User: The target is a pectinesterase inhibitor domain-containing protein from Arabidopsis: MQGLVNMVYQQTERLGYNNLEMFKGLDRTENYSKLKKYYRSCVKEYELSNKAIEEAKGFASSKAYRSASEAASRAFGSVFVCEAYLEGSKTPGYVTTRNWWFERMCDIDKIFTDLLISTKF

The starting nanobody is: ELQLVESGGGLVQAGGSLTVSCAASGRTFSDLNLGWSRQAPGKERELVAVITVDGTIHYADTVKGRFTISRDNAKNTLYLQMNSLKPEDTAMYYCAAKYAAGFSKFYWGQGTQVTVSG

A model of the two together, with the target as the first chain:
């Protein structure tokens, strides 16, 4: 079980770094100043989210599962801020899809972590 | 279905204060990531503030230090306390919500008008 939890957090971390690089590229190449600002905000939010996932992974490795679960929730919340900036903008469809997958991975991390908090059932 | 209704808008003098509220229907309020956006005439909608299920708060730079977002899960209500209001804060203010888990879309209210004179 511990090995599986470590693996899911590792996959979330990889996706988070890939999405961070996507937003850096979008920020660099976007010419419309308002959307460029939003991509820059998403860079900041993915930096925060990736840090929260790194913290969650460290907590899970030390069996601090409540702290890990809370950190995974923070990662999800940071991506919500990115989505809130982008809502109503004309972004490439893959941006919405990649944010969605990262959120799903945060959900999976939390589900697996929360199962280890409970010793009954 | 989740429904959001804003209230508390009105006319206020520059430098004044105003609180807008958003009431949510149903029993799922504590599961929502919530936010405020605003749209001034002739401008695109812009994010104002966010409060997440875990209590993390984010403000747009244009309102930092002047606005305070808060939530009362017992009353199913989101608040935006606006202080030191400026004419450029004049806009329709919209409540936004998204469930923090599962596949979810943004839910929007109909808005409440805030007009800052002078």
């Amino acid at each position: 079980m511990q090995g599986l939890v470590n693996m899911v957090y590792q996959q979330t971390e990889r996706l988070g770094y890939n999405n961070l690089e996507m937003f850096k590229g979008l920020d660099r190449t976007e010419n419309y100043s308002k959307l460029k600002k939003y991509y820059r905000s998403c860079v900041k939010e993915y930096e925060l989210s990736n840090k929260a996932i790194e913290e969650a992974k460290g907590f899970a490795s030390s069996k601090a599962y409540r702290s890990a679960s809370e950190a995974a929730s923070r990662a999800f919340g940071s991506v919500f801020v990115c989505e809130a900036y982008l809502e109503g903008s004309k972004t490439p469809g893959y941006v919405t899809t990649r944010n969605w997958w990262f959120e799903r991975m945060c959900d999976i991390d939390k589900i697996f972590t929360d199962l280890l908090i409970s010793t009954k059932f | 279905e989740l429904q959001l209704v804003e209230s508390g808008g009105g006319l206020v003098q520059a430098g004044g204060s105003l609180t807008v509220s958003c009431a949510a229907s149903g029993r799922t309020f504590s599961d929502l990531n919530l936010g405020w956006s605003r749209q001034a005439p002739g401008k695109e909608r812009e994010l104002v503030a966010v409060i997440t299920v875990d209590g993390t708060i984010h403000y747009a730079d244009t309102v930092k230090g002047r606005f305070t977002i808060s939530r009362d899960n017992a009353k199913n209500t989101l608040y935006l306390q606006m202080n030191s209001l400026k004419p450029e804060d004049t806009a329709m203010y919209y409540c936004a919500a998204k469930y923090a888990a599962g596949f979810s879309k943004f839910y929007w209210g109909q808005g409440t008008q805030v007009t800052v004179s002078g």

How does it sit on the target?

Advisor: It covers a mostly helical surface. With each chain numbered sequentially, the nanobody's Asn33, Val50, Lys98 and Phe106 surround target Phe80, and Lys98 forms salt bridges with target Glu83 and Glu103. In CDR2, His58 hydrogen-bonds to target Tyr85, while in CDR3, Phe103 rests against target Trp100. The framework joins in through Glu44, Leu47 and Trp108. All structures and binding effects here, however plausible, are computed rather than measured.

User: What does A100M do in CDR3?

Advisor: The original Ala100 only grazes target Phe76. The mutant scores above the starting design and becomes the reference, the design that new swaps build on and are compared with. Met100 reaches target Ser73, Phe76, Cys106 and Lys110, and its backbone hydrogen-bonds to Arg104. The longer side chain probably fills space that alanine leaves empty.

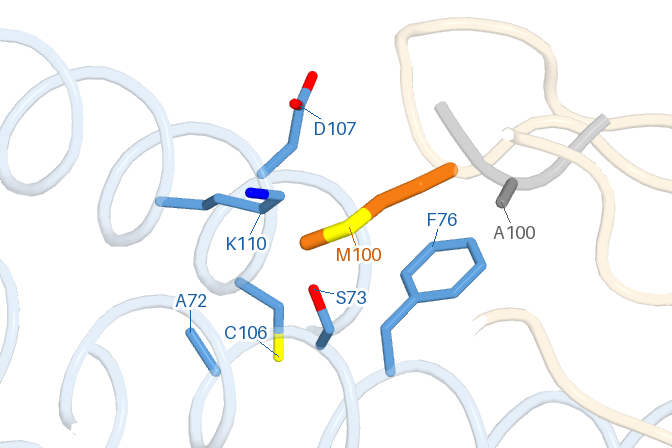
A100M, with the old side chain gray, the new one orange, and target residues including Ser73, Phe76, Cys106 and Lys110 blue. Dashes in these pictures mark polar contacts in a single prediction; some don't hold up in repeat predictions, and the text doesn't count them.

User: What about N33D/D54I/Y59T/F103Y?

Advisor: Asn33 lies against target Phe76 and Phe80, while Asp54, Tyr59 and Phe103 brush target Arg74, Tyr85 and Arg104, respectively. This mutant ranks far lower and is dropped. It adopts a different pose, with Asp33 pairing with target Arg104 but also near the like-charged Glu103. Ile54 meets target Asp107, and Thr59 and Tyr103 make little contact. Repulsion may contribute, but no single swap can be blamed.

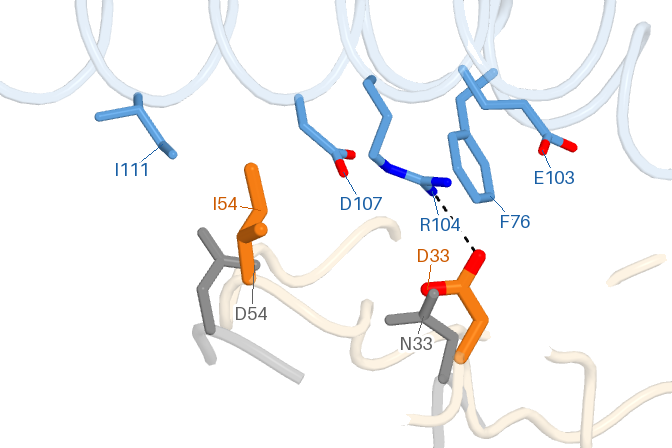
N33D and D54I near target Phe76, Glu103, Arg104 and Asp107, with the old binder laid onto the new pose.

User: And G102E?

Advisor: Gly102 in CDR3 lightly touches target Arg104 and Asp107. The swap is predicted to be harmful, so glycine stays. Glu102 finds no lasting partner, and the loop may need glycine's flexibility or tolerate an acid poorly near target Asp107.

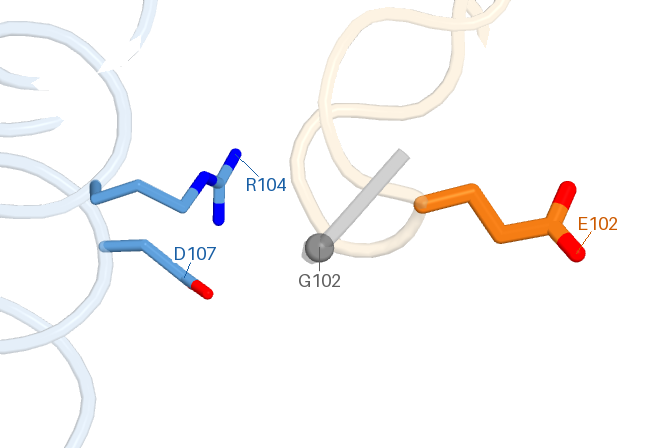
G102E beside target Arg104 and Asp107.

User: How does H58T fare?

Advisor: His58 contacts target Val81 and Tyr85, hydrogen-bonding to the latter. The mutant ranks about level with the reference, which is kept. Thr58 retains only the Val81 contact, and the Met100 backbone bond to target Arg104 also disappears, so these hydrogen bonds seem dispensable here.

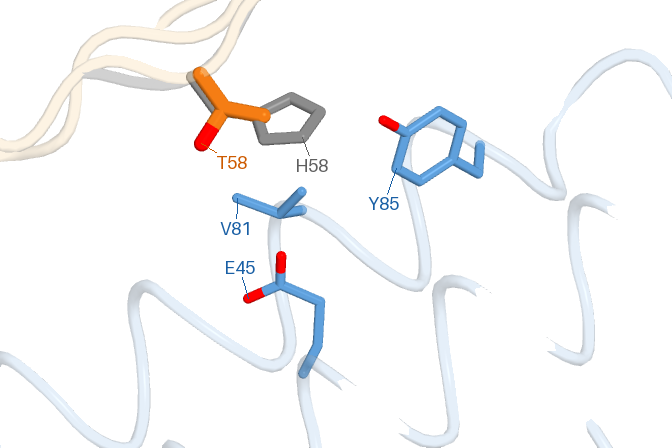
H58T with target Glu45, Val81 and Tyr85.

User: What happens with N33M/V50F/A101K/G102Y?

Advisor: Asn33 touches target Phe76 and Phe80, and Val50 touches Phe80 and Val81. Ala101 and Gly102 skim target Asp107, with Gly102 also near Arg104. The combination scores far below the reference and is set aside. Met33 and Phe50 keep the old partners, with Phe50 adding target Gly77, while Lys101 and Tyr102 hardly engage. Meanwhile Thr52 loses target Gly77 and His58 loses target Tyr85, suggesting that the added bulk displaces CDR2.

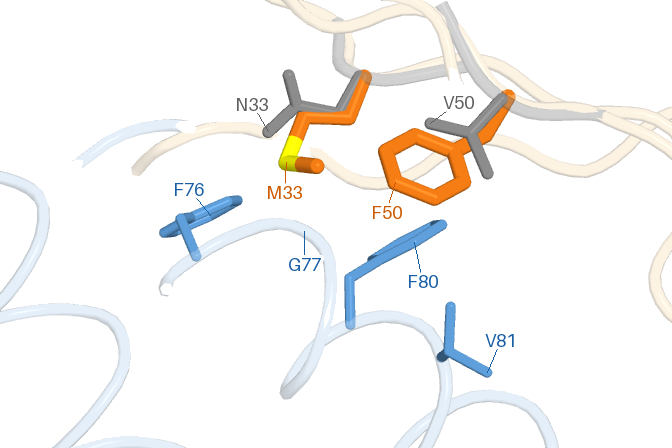
V50F and N33M by target Phe76, Gly77, Phe80 and Val81, with the old binder laid onto the new pose.

User: And M100V/A101G/G102D/S104G, all in CDR3?

Advisor: Met100 spans target Ser73, Phe76, Cys106 and Lys110 and bonds to Arg104. The other residues make only glancing contact around target Trp100, Arg104 and Asp107. This set is predicted to be very harmful and is not kept. Val100 holds only target Phe76, Gly101 grazes it, and Asp102 and Gly104 have no stable partners. Losing methionine's reach is one plausible cause among several.

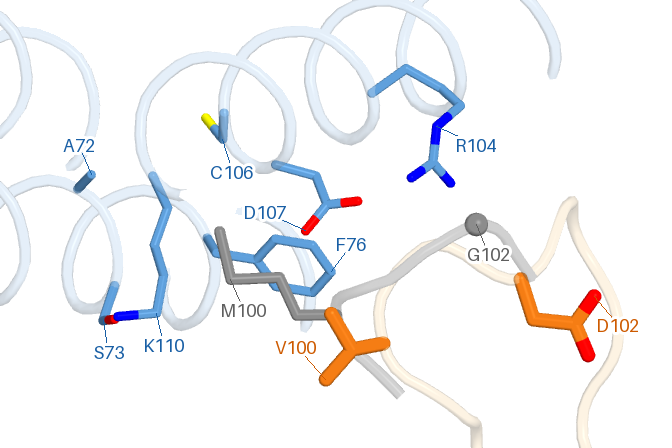
M100V and G102D with target Ser73, Phe76, Arg104, Asp107 and Lys110.

User: What does F103Y do alone?

Advisor: In the reference, Phe103 just brushes target Arg104. The mutant ranks higher, so Tyr103 joins Met100 in the new reference. The tyrosine settles against target Trp100, although binder Phe106 loses target Ala84. Better aromatic packing is the likely gain, and the result shows that a useful swap can hide in a poor combination.

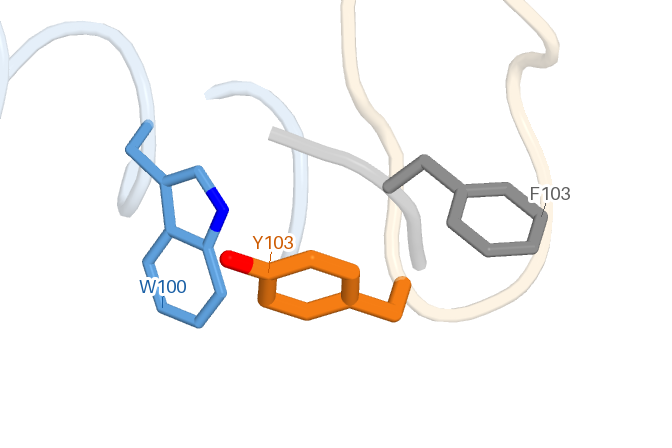
F103Y beside target Trp100.

User: How about D54Y/G55L/M100R/A101G?

Advisor: Asp54 grazes target Arg74, Gly55 has no steady partner, and Ala101 grazes target Asp107. Met100 contacts target Ser73, Phe76, Arg104, Cys106, Asp107 and Lys110. The mutant scores above the reference and replaces it, carrying all four swaps forward.

The pose shifts, and Tyr54 in CDR2 takes over much of methionine's patch, lying against target Ser73, Phe76, Asp107 and Lys110 and hydrogen-bonding to Asp107. Arg100 forms a salt bridge with that same aspartate, the Gly101 backbone bonds to target Trp100, and Leu55 stays unengaged. This mutant alone cannot show which swap matters most.

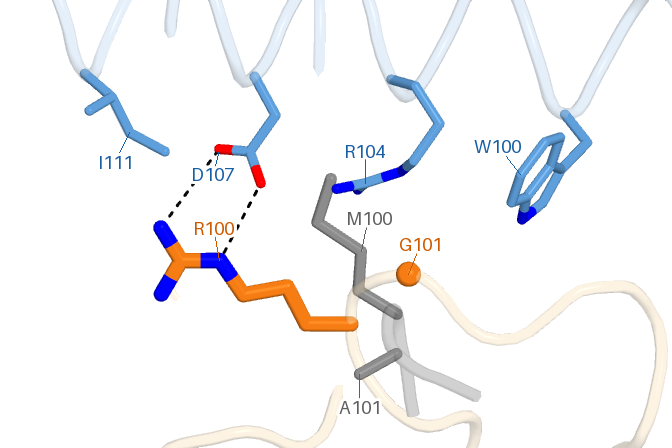
M100R and A101G near target Trp100, Arg104, Asp107 and Ile111, with the old binder laid onto the new pose.

User: What if Y54D puts the aspartate back?

Advisor: Tyr54 covers the patch between target Ser73 and Lys110, including the bond to Asp107. The reversal ranks far lower, so tyrosine stays. Asp54 touches only target Ser73, and neighbouring Val53 and Thr56 lose contacts too. This isolates Tyr54 as important in this design, probably because its ring bridges the patch.

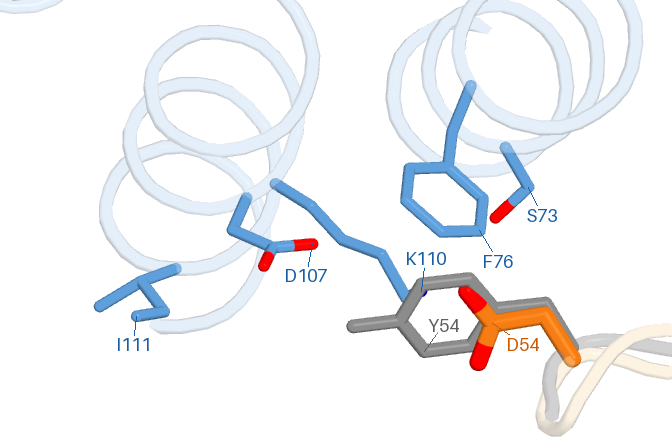
Y54D with target Ser73, Phe76, Asp107 and Lys110.

User: And the charge reversal R100E?

Advisor: Arg100 pairs with target Asp107. Glutamate scores below it and is not adopted. The pose shifts, with Glu100 hydrogen-bonding to target Ser73 and touching Phe76. These contacts apparently do not make up for the lost salt bridge.

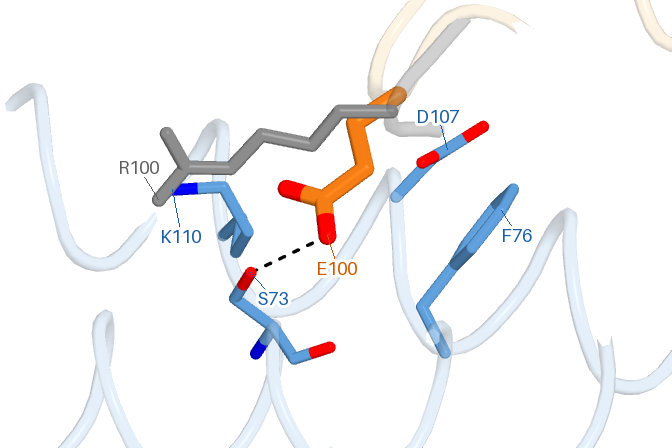
R100E near target Ser73, Phe76, Asp107 and Lys110, with the old binder laid onto the new pose.

User: What does Y54V do?

Advisor: It removes the ring that meets target Ser73, Phe76, Asp107 and Lys110. The swap is predicted to be harmful, and the reference stands. Val54 keeps only Ser73 of those partners, so it seems too short for the patch despite being hydrophobic.

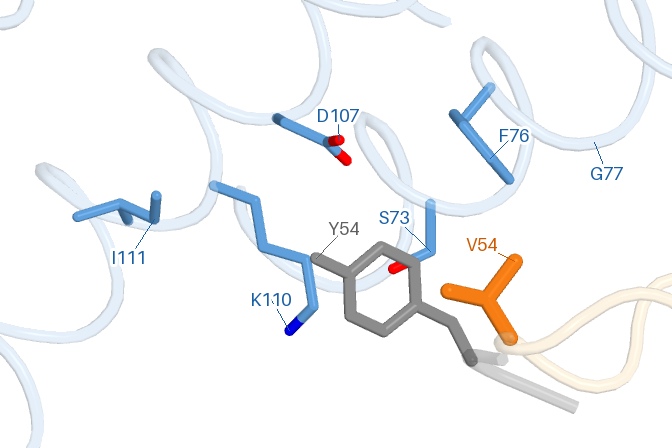
Y54V with target Ser73, Phe76, Gly77, Asp107 and Lys110.

User: How does T56F compare?

Advisor: Thr56 in CDR2 rests on target Ser73. The swap is predicted to be harmless but brings no clear gain, so threonine remains. Phe56 lies against target Arg74 and Gly77 instead, which looks like an even trade.

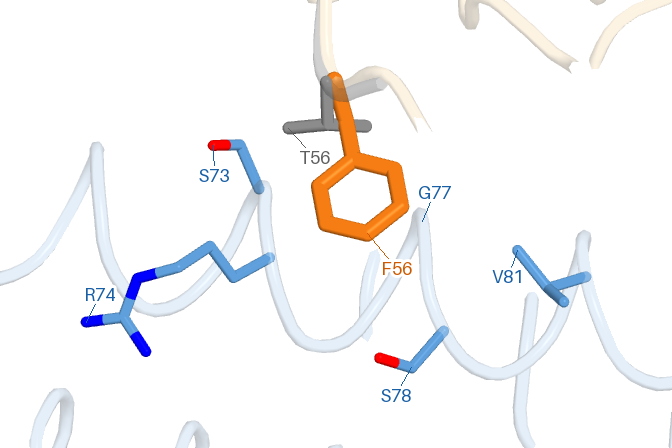
T56F near target Ser73, Arg74 and Gly77.

User: And K98D?

Advisor: Lys98 in CDR3 lies along target Phe80 and forms a salt bridge with Glu83. The mutant ranks lower and is discarded. Asp98 still touches Phe80 but sits near target Glu83 and Glu103, probably turning attraction into repulsion. Framework Trp108 also loses its hold on target Glu87.

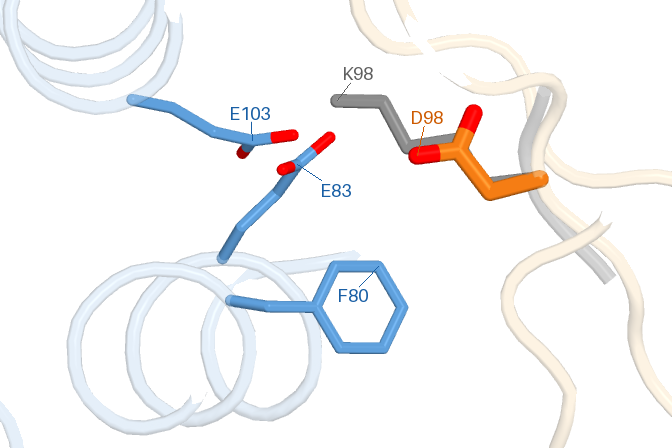
K98D with target Phe80, Glu83 and Glu103.

User: What about Y54E?

Advisor: Tyr54 donates a hydrogen bond to target Asp107 while touching Ser73, Phe76 and Lys110. Glutamate scores far below the reference and is not kept. It reaches only Ser73, and binder Asn33, Thr52 and Val53 all lose target Phe76. The ring may help seat its neighbours, and an acid is probably unwelcome near Asp107.

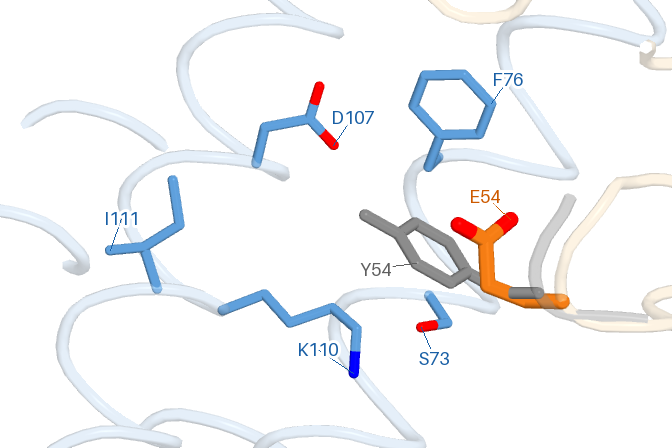
Y54E with target Ser73, Phe76, Asp107 and Lys110.

User: And the uncharged Y54N?

Advisor: The same tyrosine contacts with target Ser73, Phe76, Asp107 and Lys110 are involved. This mutant also ranks far lower, leaving the reference unchanged. Asn54 touches only Ser73. Since asparagine is neutral, the missing ring explains this series better than charge alone. The contacts at this position do not show why valine costs less.

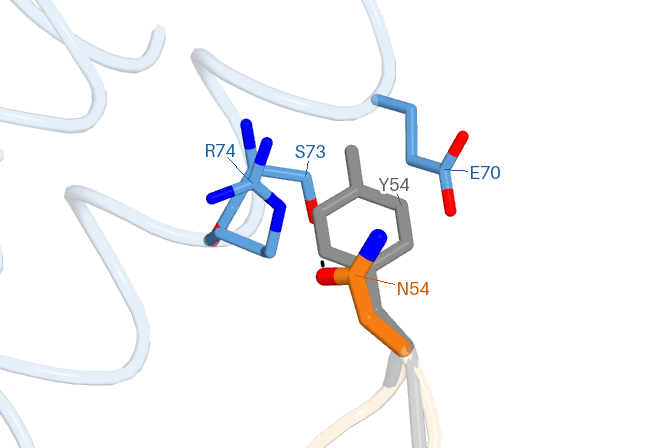
Y54N near target Glu70, Ser73 and Arg74, with the old binder laid onto the new pose.

User: What does R100T do?

Advisor: Arg100 supplies the salt bridge to target Asp107. Threonine is predicted to be harmful, so arginine stays. Thr100 merely skims target Phe76 and Arg104, suggesting that losing the long, positive side chain is costly even without a charge reversal.

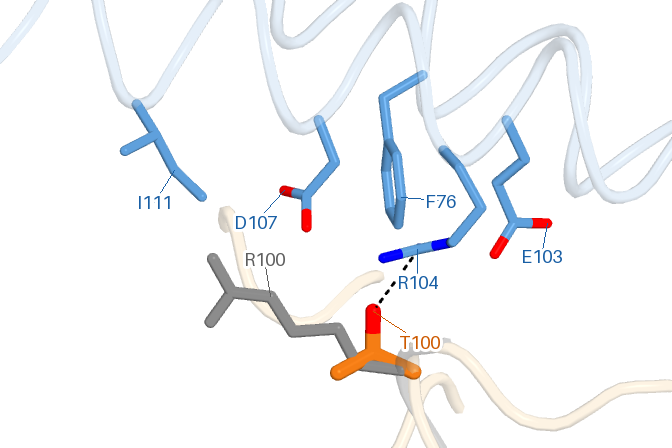
R100T with target Phe76, Glu103, Arg104 and Asp107.

User: Which design comes out best overall?

Advisor: The one carrying D54Y/G55L/A100R/A101G/F103Y relative to the start: ELQLVESGGGLVQAGGSLTVSCAASGRTFSDLNLGWSRQAPGKERELVAVITVYLTIHYADTVKGRFTISRDNAKNTLYLQMNSLKPEDTAMYYCAAKYRGGYSKFYWGQGTQVTVSG

It ranks far higher than the starting nanobody, and its interface is predicted with confidence.

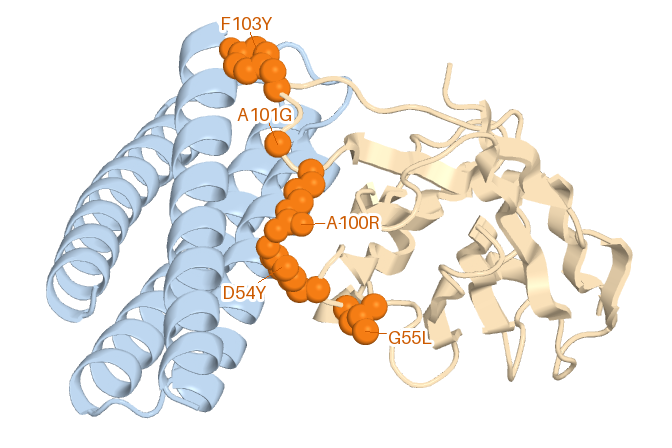
The final complex, with the target pale blue, the binder pale orange and the side chains that differ from the start as orange spheres.

User: So what does this target want from a binder?

Advisor: The predictions favor tyrosine at binder position 54, spanning target Ser73, Phe76 and Lys110 and hydrogen-bonding to Asp107. They favor positive side chains facing the target's acids, with Lys98 at Glu83 and, alongside Tyr54, Arg100 at Asp107. In the starting design, methionine at 100 helps, apparently by covering much the same patch as Tyr54. Tyrosine at 103 suits target Trp100, while binder Asn33, Val50, Thr52 and Phe106 enclose target Phe80. Positions 56 and 58 each tolerate the swap tried.

The predictions argue against smaller, nonaromatic residues at 54 and against acids at 54, 98, 100 or 102. Extra bulk around target Phe80 also looks risky, though that evidence comes only from a combined mutant.